# Reshaping a nanobody against sporulation initiation phosphotransferase F

The starting design is a nanobody that lies against a helix of its target, sporulation initiation phosphotransferase F, and reaches into the neighbouring loops. All structures and binding outcomes here are predictions, with no measurements behind them.

Target sequence: MTQSILIVDDQIGIRMLLQEVFQTAGYRTSLAKNGKEAVEHLSESPCDLVVLDYHIPVYNGKAVMQKIKQMRVEAKTIIITGLPEVAKQELGENLPEEIISKPFNVAKLCHVVEEILKKNE

Starting nanobody: EVQLVESGGRLVRTGGSLRLSCAASGSLSSSSDVGWFRQAPGKEREVVALILGREGITWHADFVKGRFTISRDNAKNTVYLQMNSLKPEDTAVYYCAADDDDGEFAYWGQGTQVTVSS

The predicted pose of the binder on its target:
């Protein structure tokens, strides 16, 4: 069964980049350009992983993480942020599987994704 | 408002090289994302390369990796696509595009034709 990744970022260049990279790696992808779209997608369709920019419009990354917990969505999460220590502090006990700093390395991100999704086996 | 104009497309032999230019007029920020796209007859438009202005990340599609290089000259407000080792499969109209404030590729050039003869 093909694993699916929801990519949440308000920057088209990042959404398109990650879509191409993850699809080439064999994942199915969906896109959201803000927190509202992300929550709507998660309420309608399951996914295995959410890759989430922490500072997105409408619902920010903290709000999306809170909604994931409230909805009991089983997806794993990766947060991407320019301020990892601030994000960690704001999230408290509701932490993602990984927090990755901006600017990020695409190859490293792919490696982290692969490791996280191996654990779903 | 931003206007994009592609140039440099022409007929070349297999194995040849071209450099495409995307000149921006108006207030294109150095933080803008810019992409090169192509569309061959009867095919869907596909992304060739991206340059993410805020991150400084460049990315190239696997089918052009090692052969094409995207670059940016902020002083000239111009983005380039260096195309080496051209193949007949690279024949297409090449477009550049830039993002807007809504996070979409909203500014598009009219395209430049690249034709690679066998």
């Amino acid at each position: 069964m093909t694993q699916s990744i929801l990519i949440v970022d308000d920057q088209i260049g990042i959404r398109m980049l990650l879509q191409e990279v993850f699809q080439t790696a064999g994942y199915r992808t969906s896109l959201a350009k803000n927190g509202k779209e992300a929550v709507e997608h998660l309420s309608e369709s399951p996914c295995d992983l959410v890759v989430l920019d922490y500072h997105i419009p409408v619902y920010n990354g903290k709000a999306v993480m809170q909604k994931i917990k409230q909805m009991r969505v089983e997806a794993k999460t990766i947060i991407i942020t320019g301020l990892p220590e601030v994000a960690k502090q704001e999230l408290g006990e509701n932490l993602p599987e990984e927090i990755i700093s901006k600017p990020f390395n695409v190859a490293k991100l792919c490696h982290v994704v692969e490791e996280i999704l191996k654990k779903n086996e | 408002e931003v206007q994009l104009v592609e140039s440099g497309g022409r007929l070349v032999r297999t194995g040849g090289s071209l450099r495409l230019s995307c000149a921006a007029s108006g207030s294109l920020s150095s933080s803008s994302d810019v992409g090169w796209f192509r569309q061959a007859p009867g095919k869907e438009r596909e992304v060739v390369a991206l340059i993410l202005g805020r991150e400084g990340i460049t990315w190239h599609a696997d089918f052009v990796k090692g052969r094409f290089t995207i670059s940016r000259d902020n002083a000239k407000n111009t983005v380039y696509l260096q195309m080496n080792s051209l193949k007949p499969e690279d024949t297409a109209v090449y477009y550049c595009a830039a993002d807007d404030d809504d996070g979409e590729f909203a500014y598009w050039g009219q395209g430049t034709q690249v034709t690679v003869s066998s």

Residues are numbered sequentially along each chain, not by an antibody scheme. The binder's Phe37, Val47, Leu50, Leu52, Trp59 and Phe105 cover a largely hydrophobic helix face formed by target Ile12, Gly13, Ile14, Met16 and Leu17. Around it, binder Asp33, Arg54 and Glu55 hydrogen-bond to target Gln11, and binder Glu104 forms salt bridges with target Arg15 and Lys33. Each step modifies the baseline, meaning the best design so far.

## The rim of the interface

What does R54H/D102R do in CDR2 and CDR3? The variant is predicted to bind far more weakly and is dropped. Binder Arg54 hydrogen-bonds to target Gln11, while binder Asp102 only grazes target Lys33. Histidine may be too short for that bond, and arginine may repel the lysine, but the variant has no reliable pose and neither substitution can be singled out.

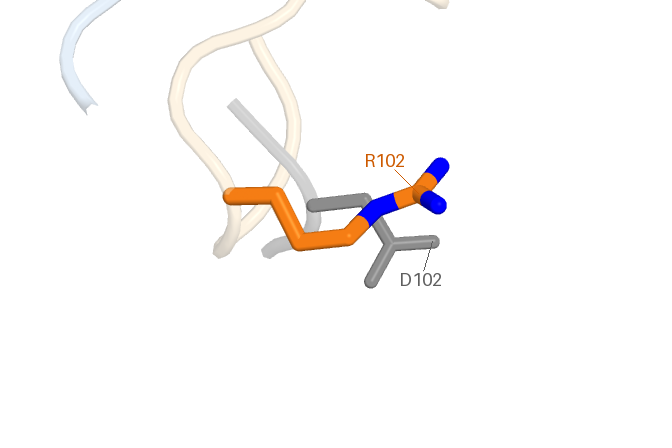
D102R is overlaid on the earlier pose, old side chain gray and new one orange, with no target residue (blue elsewhere) close enough to draw. In every panel, a dashed line is a polar contact in that particular model; the text follows the consensus of the predictions, so the two can differ.

Does L28I in CDR1 make a difference? Predicted binding is about the same, so the starting design stays. Neither side chain keeps contact with the target, which probably explains why the change in branching matters so little.

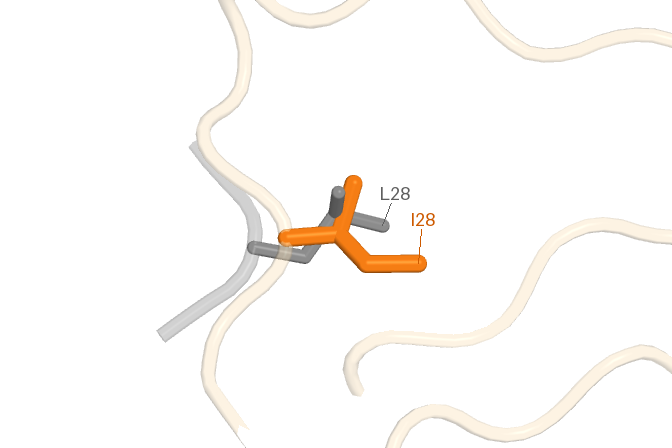
L28I is shown with no target residue near enough to draw.

## CDR3 and the start of the helix

How does D99E/G103S fare? It is predicted to bind better and becomes the baseline. Binder Glu99 rests against target Ile12, as the aspartate does. Binder Ser103 keeps the backbone hydrogen bond to target Arg15 and adds a bond to the backbone of target Asp10, using a hydroxyl that glycine lacks.

Elsewhere, binder Asp33 gains contact with target Ile12, and binder Asp102 gains a salt bridge and a backbone hydrogen bond with target Lys33. The loop seems better seated, though this step alone cannot divide the credit.

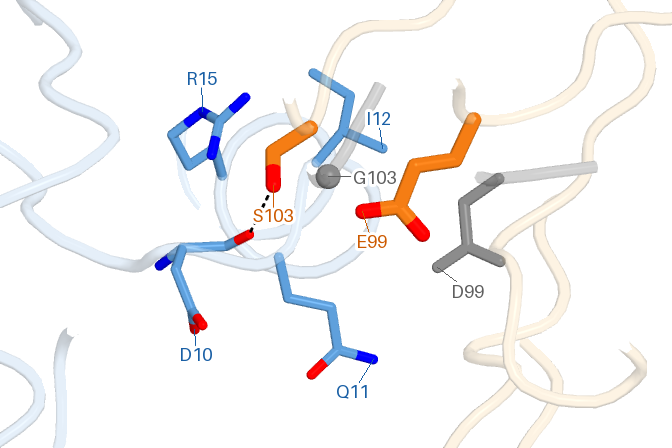
D99E/G103S appears with target Asp10, Gln11, Ile12 and Arg15.

What if the same positions change by E99M/S103E? The result is expected to be a much weaker binder and is set aside. No dependable pose remains to show whether the contacts with target Ile12, Asp10 and Arg15 survive. Glutamate at 103 plausibly brings bulk and negative charge too near target Asp10, although the methionine may also contribute.

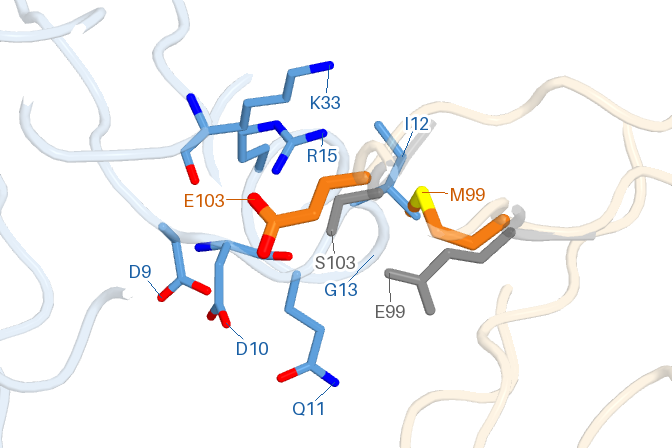
E99M/S103E is overlaid on the earlier pose near target Asp10, Ile12 and Arg15.

## CDR2 and the base of CDR3

How does the binder respond to L52I? This substitution is predicted to impair binding severely, so leucine stays. Binder Leu52 lies against target Gly13 and Ile14. Isoleucine is just as hydrophobic but branches nearer the backbone. The variant cannot be placed with confidence, and the contacts do not explain so large an effect.

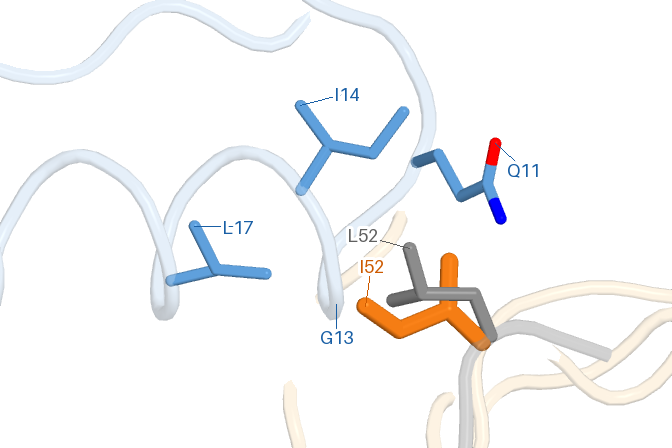
L52I is overlaid on the earlier pose beside target Gly13, Ile14 and Leu17.

What comes of A106G, at the end of CDR3? It outperforms the baseline in silico and is carried forward. Neither residue has a steady target contact, but binder Arg54 now packs against target Gln11, while binder Asp33 loses contact with target Ile12. The benefit is presumably indirect, perhaps because glycine gives the loop more freedom to settle.

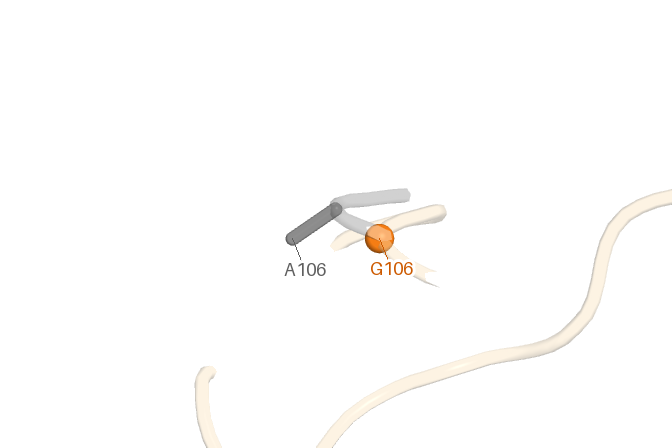
A106G is shown with no target residue within drawing range.

What is the effect of E55S in CDR2? The variant is predicted to bind worse and is not kept. Binder Glu55 hydrogen-bonds to target Gln11 and forms a salt bridge with target Lys102. Serine, short and uncharged, holds neither, which likely accounts for the decline. Binder Asp33 also stops packing against target Gln11.

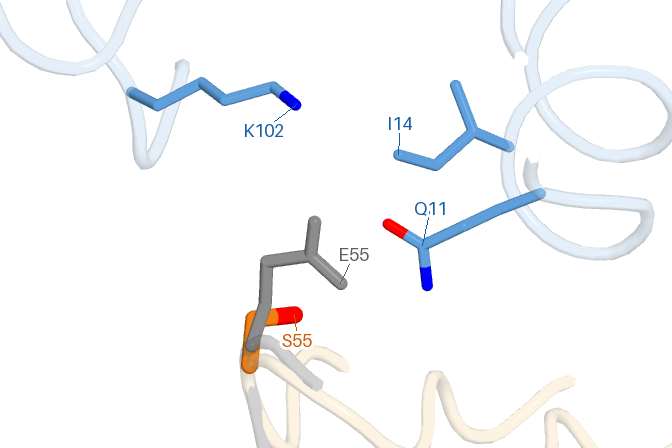
E55S appears with target Gln11, Ile14 and Lys102.

What does L52I do with Gly106 in place? Predicted binding is essentially unchanged, and the baseline stands. Binder Ile52 keeps the contacts with target Gly13 and Ile14 and adds Leu17, while binder Asp33 loses its packing against target Gln11. These shifts may cancel. The contrast with the earlier L52I step suggests that a substitution's effect can depend on another loop.

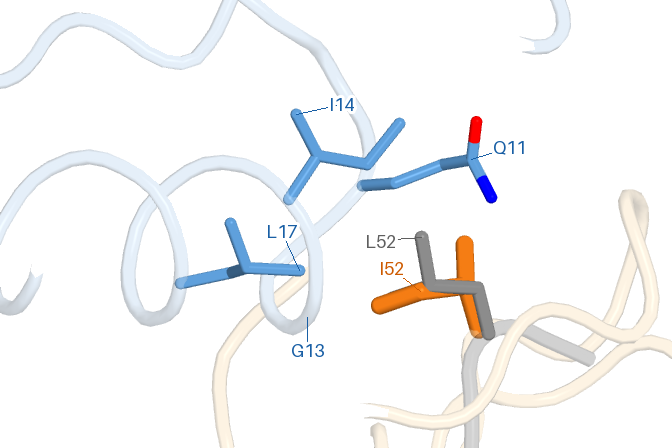
L52I appears with target Gln11, Gly13, Ile14 and Leu17.

## CDR1 and CDR3 around the helix tip

How does E99I fare beside target Ile12? It is predicted to bind far worse and is rejected. Binder Glu99 already touches that hydrophobic residue, yet isoleucine yields no convincing pose. Glutamate may suit the site because its flexible stem can pack while its charged end stays in water.

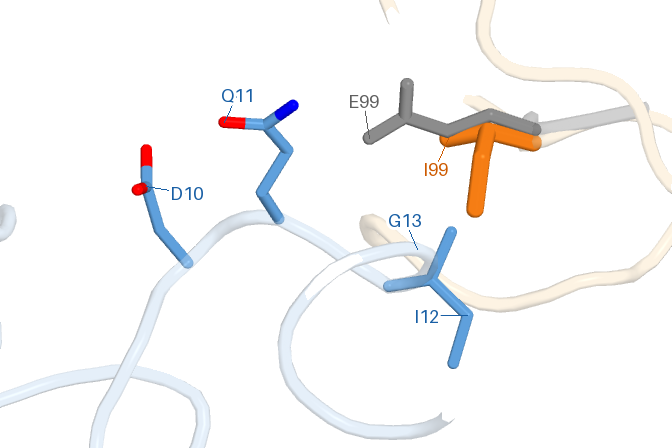
E99I is overlaid on the earlier pose near target Asp10, Gln11, Ile12 and Gly13.

And E99W, with its aromatic ring? It also underperforms badly in silico, so Glu99 remains. With no trustworthy pose, any new contact with target Ile12 is unknown. The ring may be too large, but all the hydrophobic residues tried here also remove the negative charge, which could be the common cause.

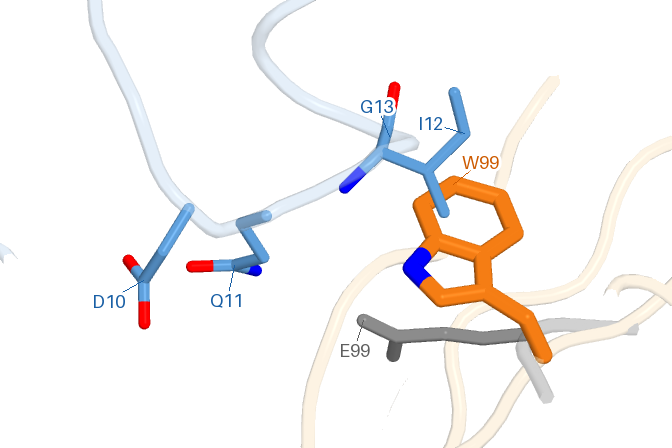
E99W is overlaid on the earlier pose beside target Asp10 through Gly13.

What happens with D33K/S103N? Binding is predicted to be much weaker, and the pair is discarded. In the baseline, binder Asp33 hydrogen-bonds to target Gln11 and the backbone of Gly13, and binder Ser103 bonds to target Asp10 and Arg15. The variant's placement is uncertain. The start of a helix generally favors a nearby negative charge, so lysine may be unwelcome, but asparagine could also crowd the serine's site.

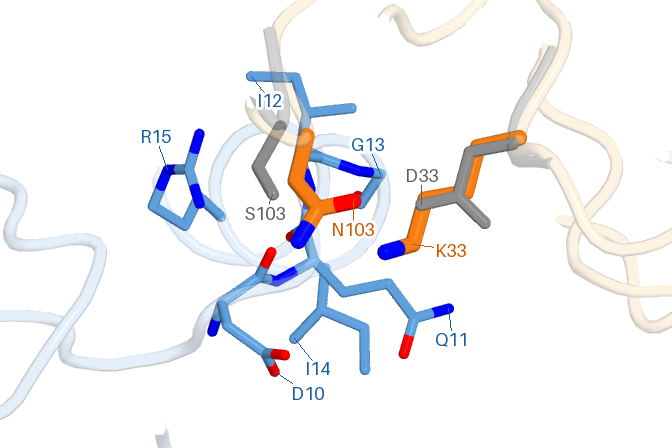
D33K/S103N is overlaid on the earlier pose near target Asp10, Gln11, Gly13 and Arg15.

What does D33Y do on its own? It is expected to give a far weaker binder, and Asp33 stays. No reliable pose emerges. A bulky, neutral ring probably cannot reproduce the aspartate's close approach to the backbone of target Gly13.

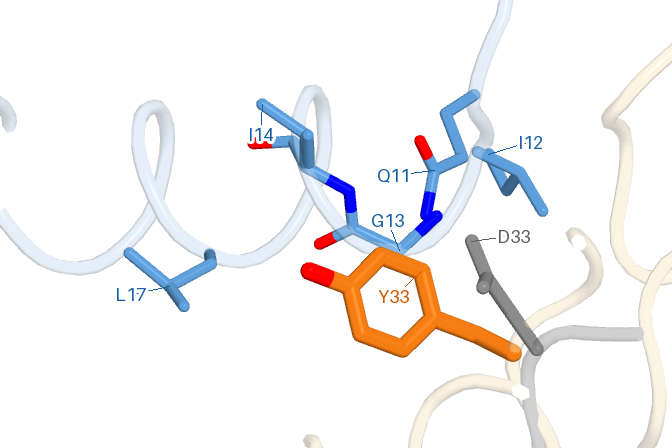
D33Y is overlaid on the earlier pose beside target Gln11, Ile12, Gly13 and Ile14.

What if S103G/G106A restores two starting residues? The reversal is predicted to impair binding greatly and is not adopted. It removes the hydroxyl that bonds to target Asp10 and leaves the pose unresolved. This variant is simply the starting design plus D99E, which suggests that the earlier gain from D99E/G103S needs the serine.

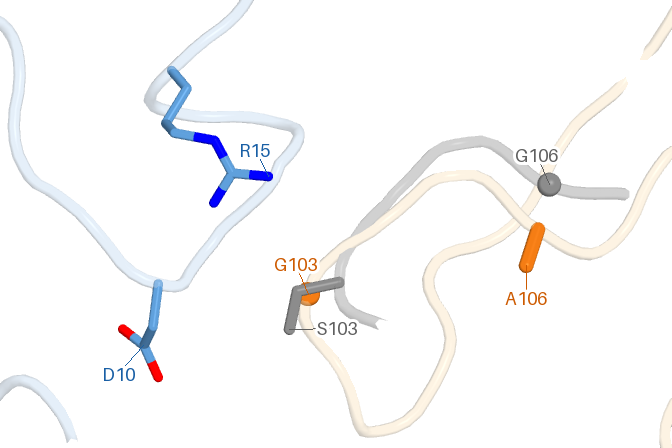
S103G/G106A appears with target Asp10 and Arg15.

## CDR2 along the helix face

How does L52I/G53P behave? It is predicted to bind more tightly and becomes the baseline. Binder Ile52 again adds target Leu17 to its contacts with Gly13 and Ile14. Binder Gly53 only brushes target Gln11, and proline makes no lasting contact. Binder Glu55, however, now packs against target Gln11, Ile14 and Lys102. In exchange, binder Asp33 loses its hydrogen bond and packing with target Gln11, and binder Ile57 leaves target Pro103.

Since L52I alone is neutral on the same baseline, the proline appears to make the difference, at least alongside Ile52. It may stiffen CDR2 in a shape that fits the target.

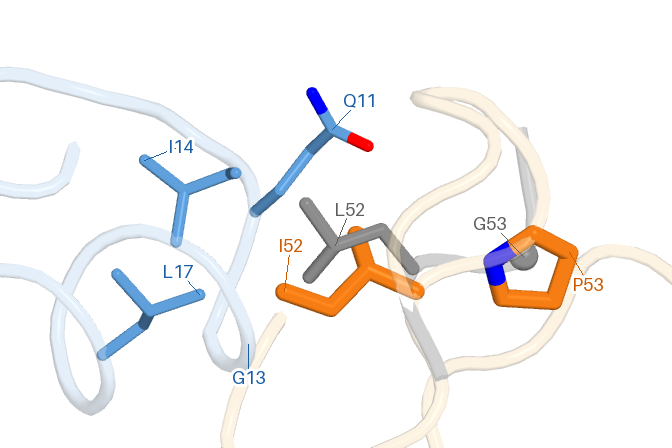
L52I/G53P appears with target Gln11, Gly13, Ile14 and Leu17.

What follows from D33V/E55Y? The variant is predicted to bind much worse and is dropped. Valine's side chain cannot hydrogen-bond to the backbone of target Gly13, and tyrosine cannot replace the salt bridge to target Lys102. Either loss could be responsible, and there is no firm pose to tell them apart.

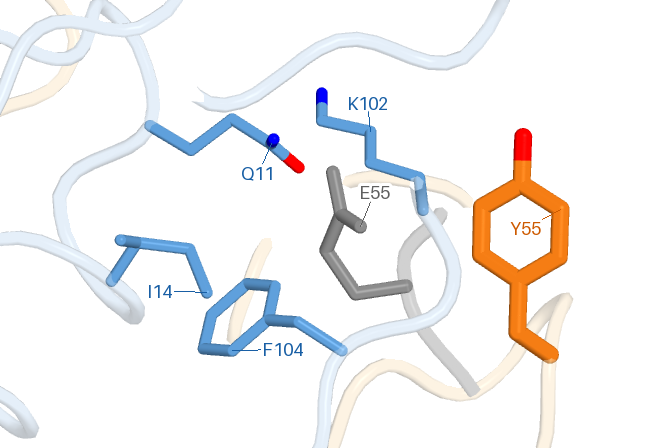
E55Y is overlaid on the earlier pose near target Gln11, Ile14, Lys102 and Phe104.

What does I52S do? It underperforms the baseline by a wide margin in silico, so Ile52 is retained. The isoleucine covers target Gly13, Ile14 and Leu17, whereas the serine variant has no settled placement. A small polar side chain would likely leave this hydrophobic patch poorly covered.

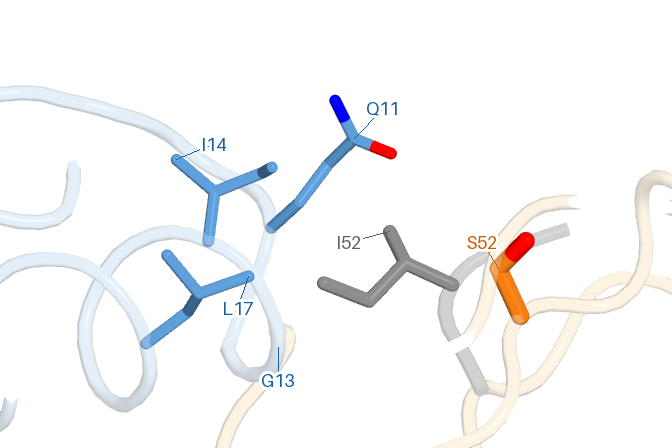
I52S is overlaid on the earlier pose beside target Gly13, Ile14 and Leu17.

## The whole interface

The best design carries L52I/G53P/D99E/G103S/A106G. It is predicted to bind far better than the starting nanobody, and its interface is modelled with confidence.

Final nanobody: EVQLVESGGRLVRTGGSLRLSCAASGSLSSSSDVGWFRQAPGKEREVVALIIPREGITWHADFVKGRFTISRDNAKNTVYLQMNSLKPEDTAVYYCAAEDDDSEFGYWGQGTQVTVSS

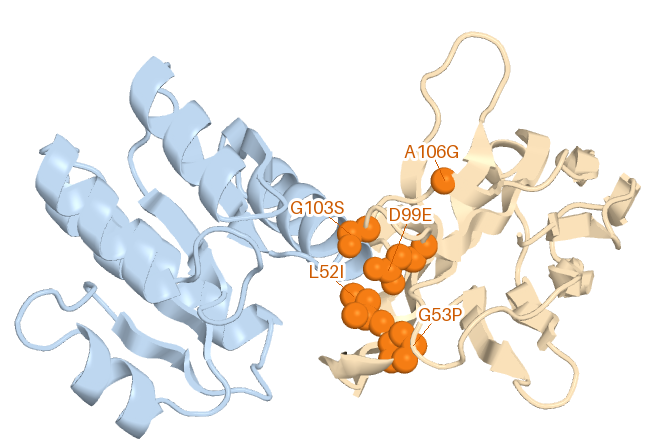
The final complex shows the target in pale blue and the binder in pale orange, with side chains that differ from the start as orange spheres.

The predictions favor a hydrophobic centre with closely fitted polar edges. Binder Phe37, Val47, Leu50, Trp59 and Phe105 cover target Ile12, Met16, Leu17 and Glu20, though no step tests them. Binder position 52 suits a sizeable aliphatic residue, with isoleucine doing best alongside Pro53 and Gly106, which probably act through loop shape.

At the edges, the favored binder has Asp33 against the backbone of target Gly13, Glu55 paired with target Lys102, an acidic residue at 99 beside target Ile12, and a small hydroxyl at 103 for the backbone of target Asp10. It also keeps Arg54 on target Gln11 and Glu104 on target Arg15 and Lys33. The predictions argue against hydrophobic residues at binder position 99, serine at 52 or 55, and replacing Asp33. Larger side chains at 103 also look unfavorable, although they appear only in paired substitutions.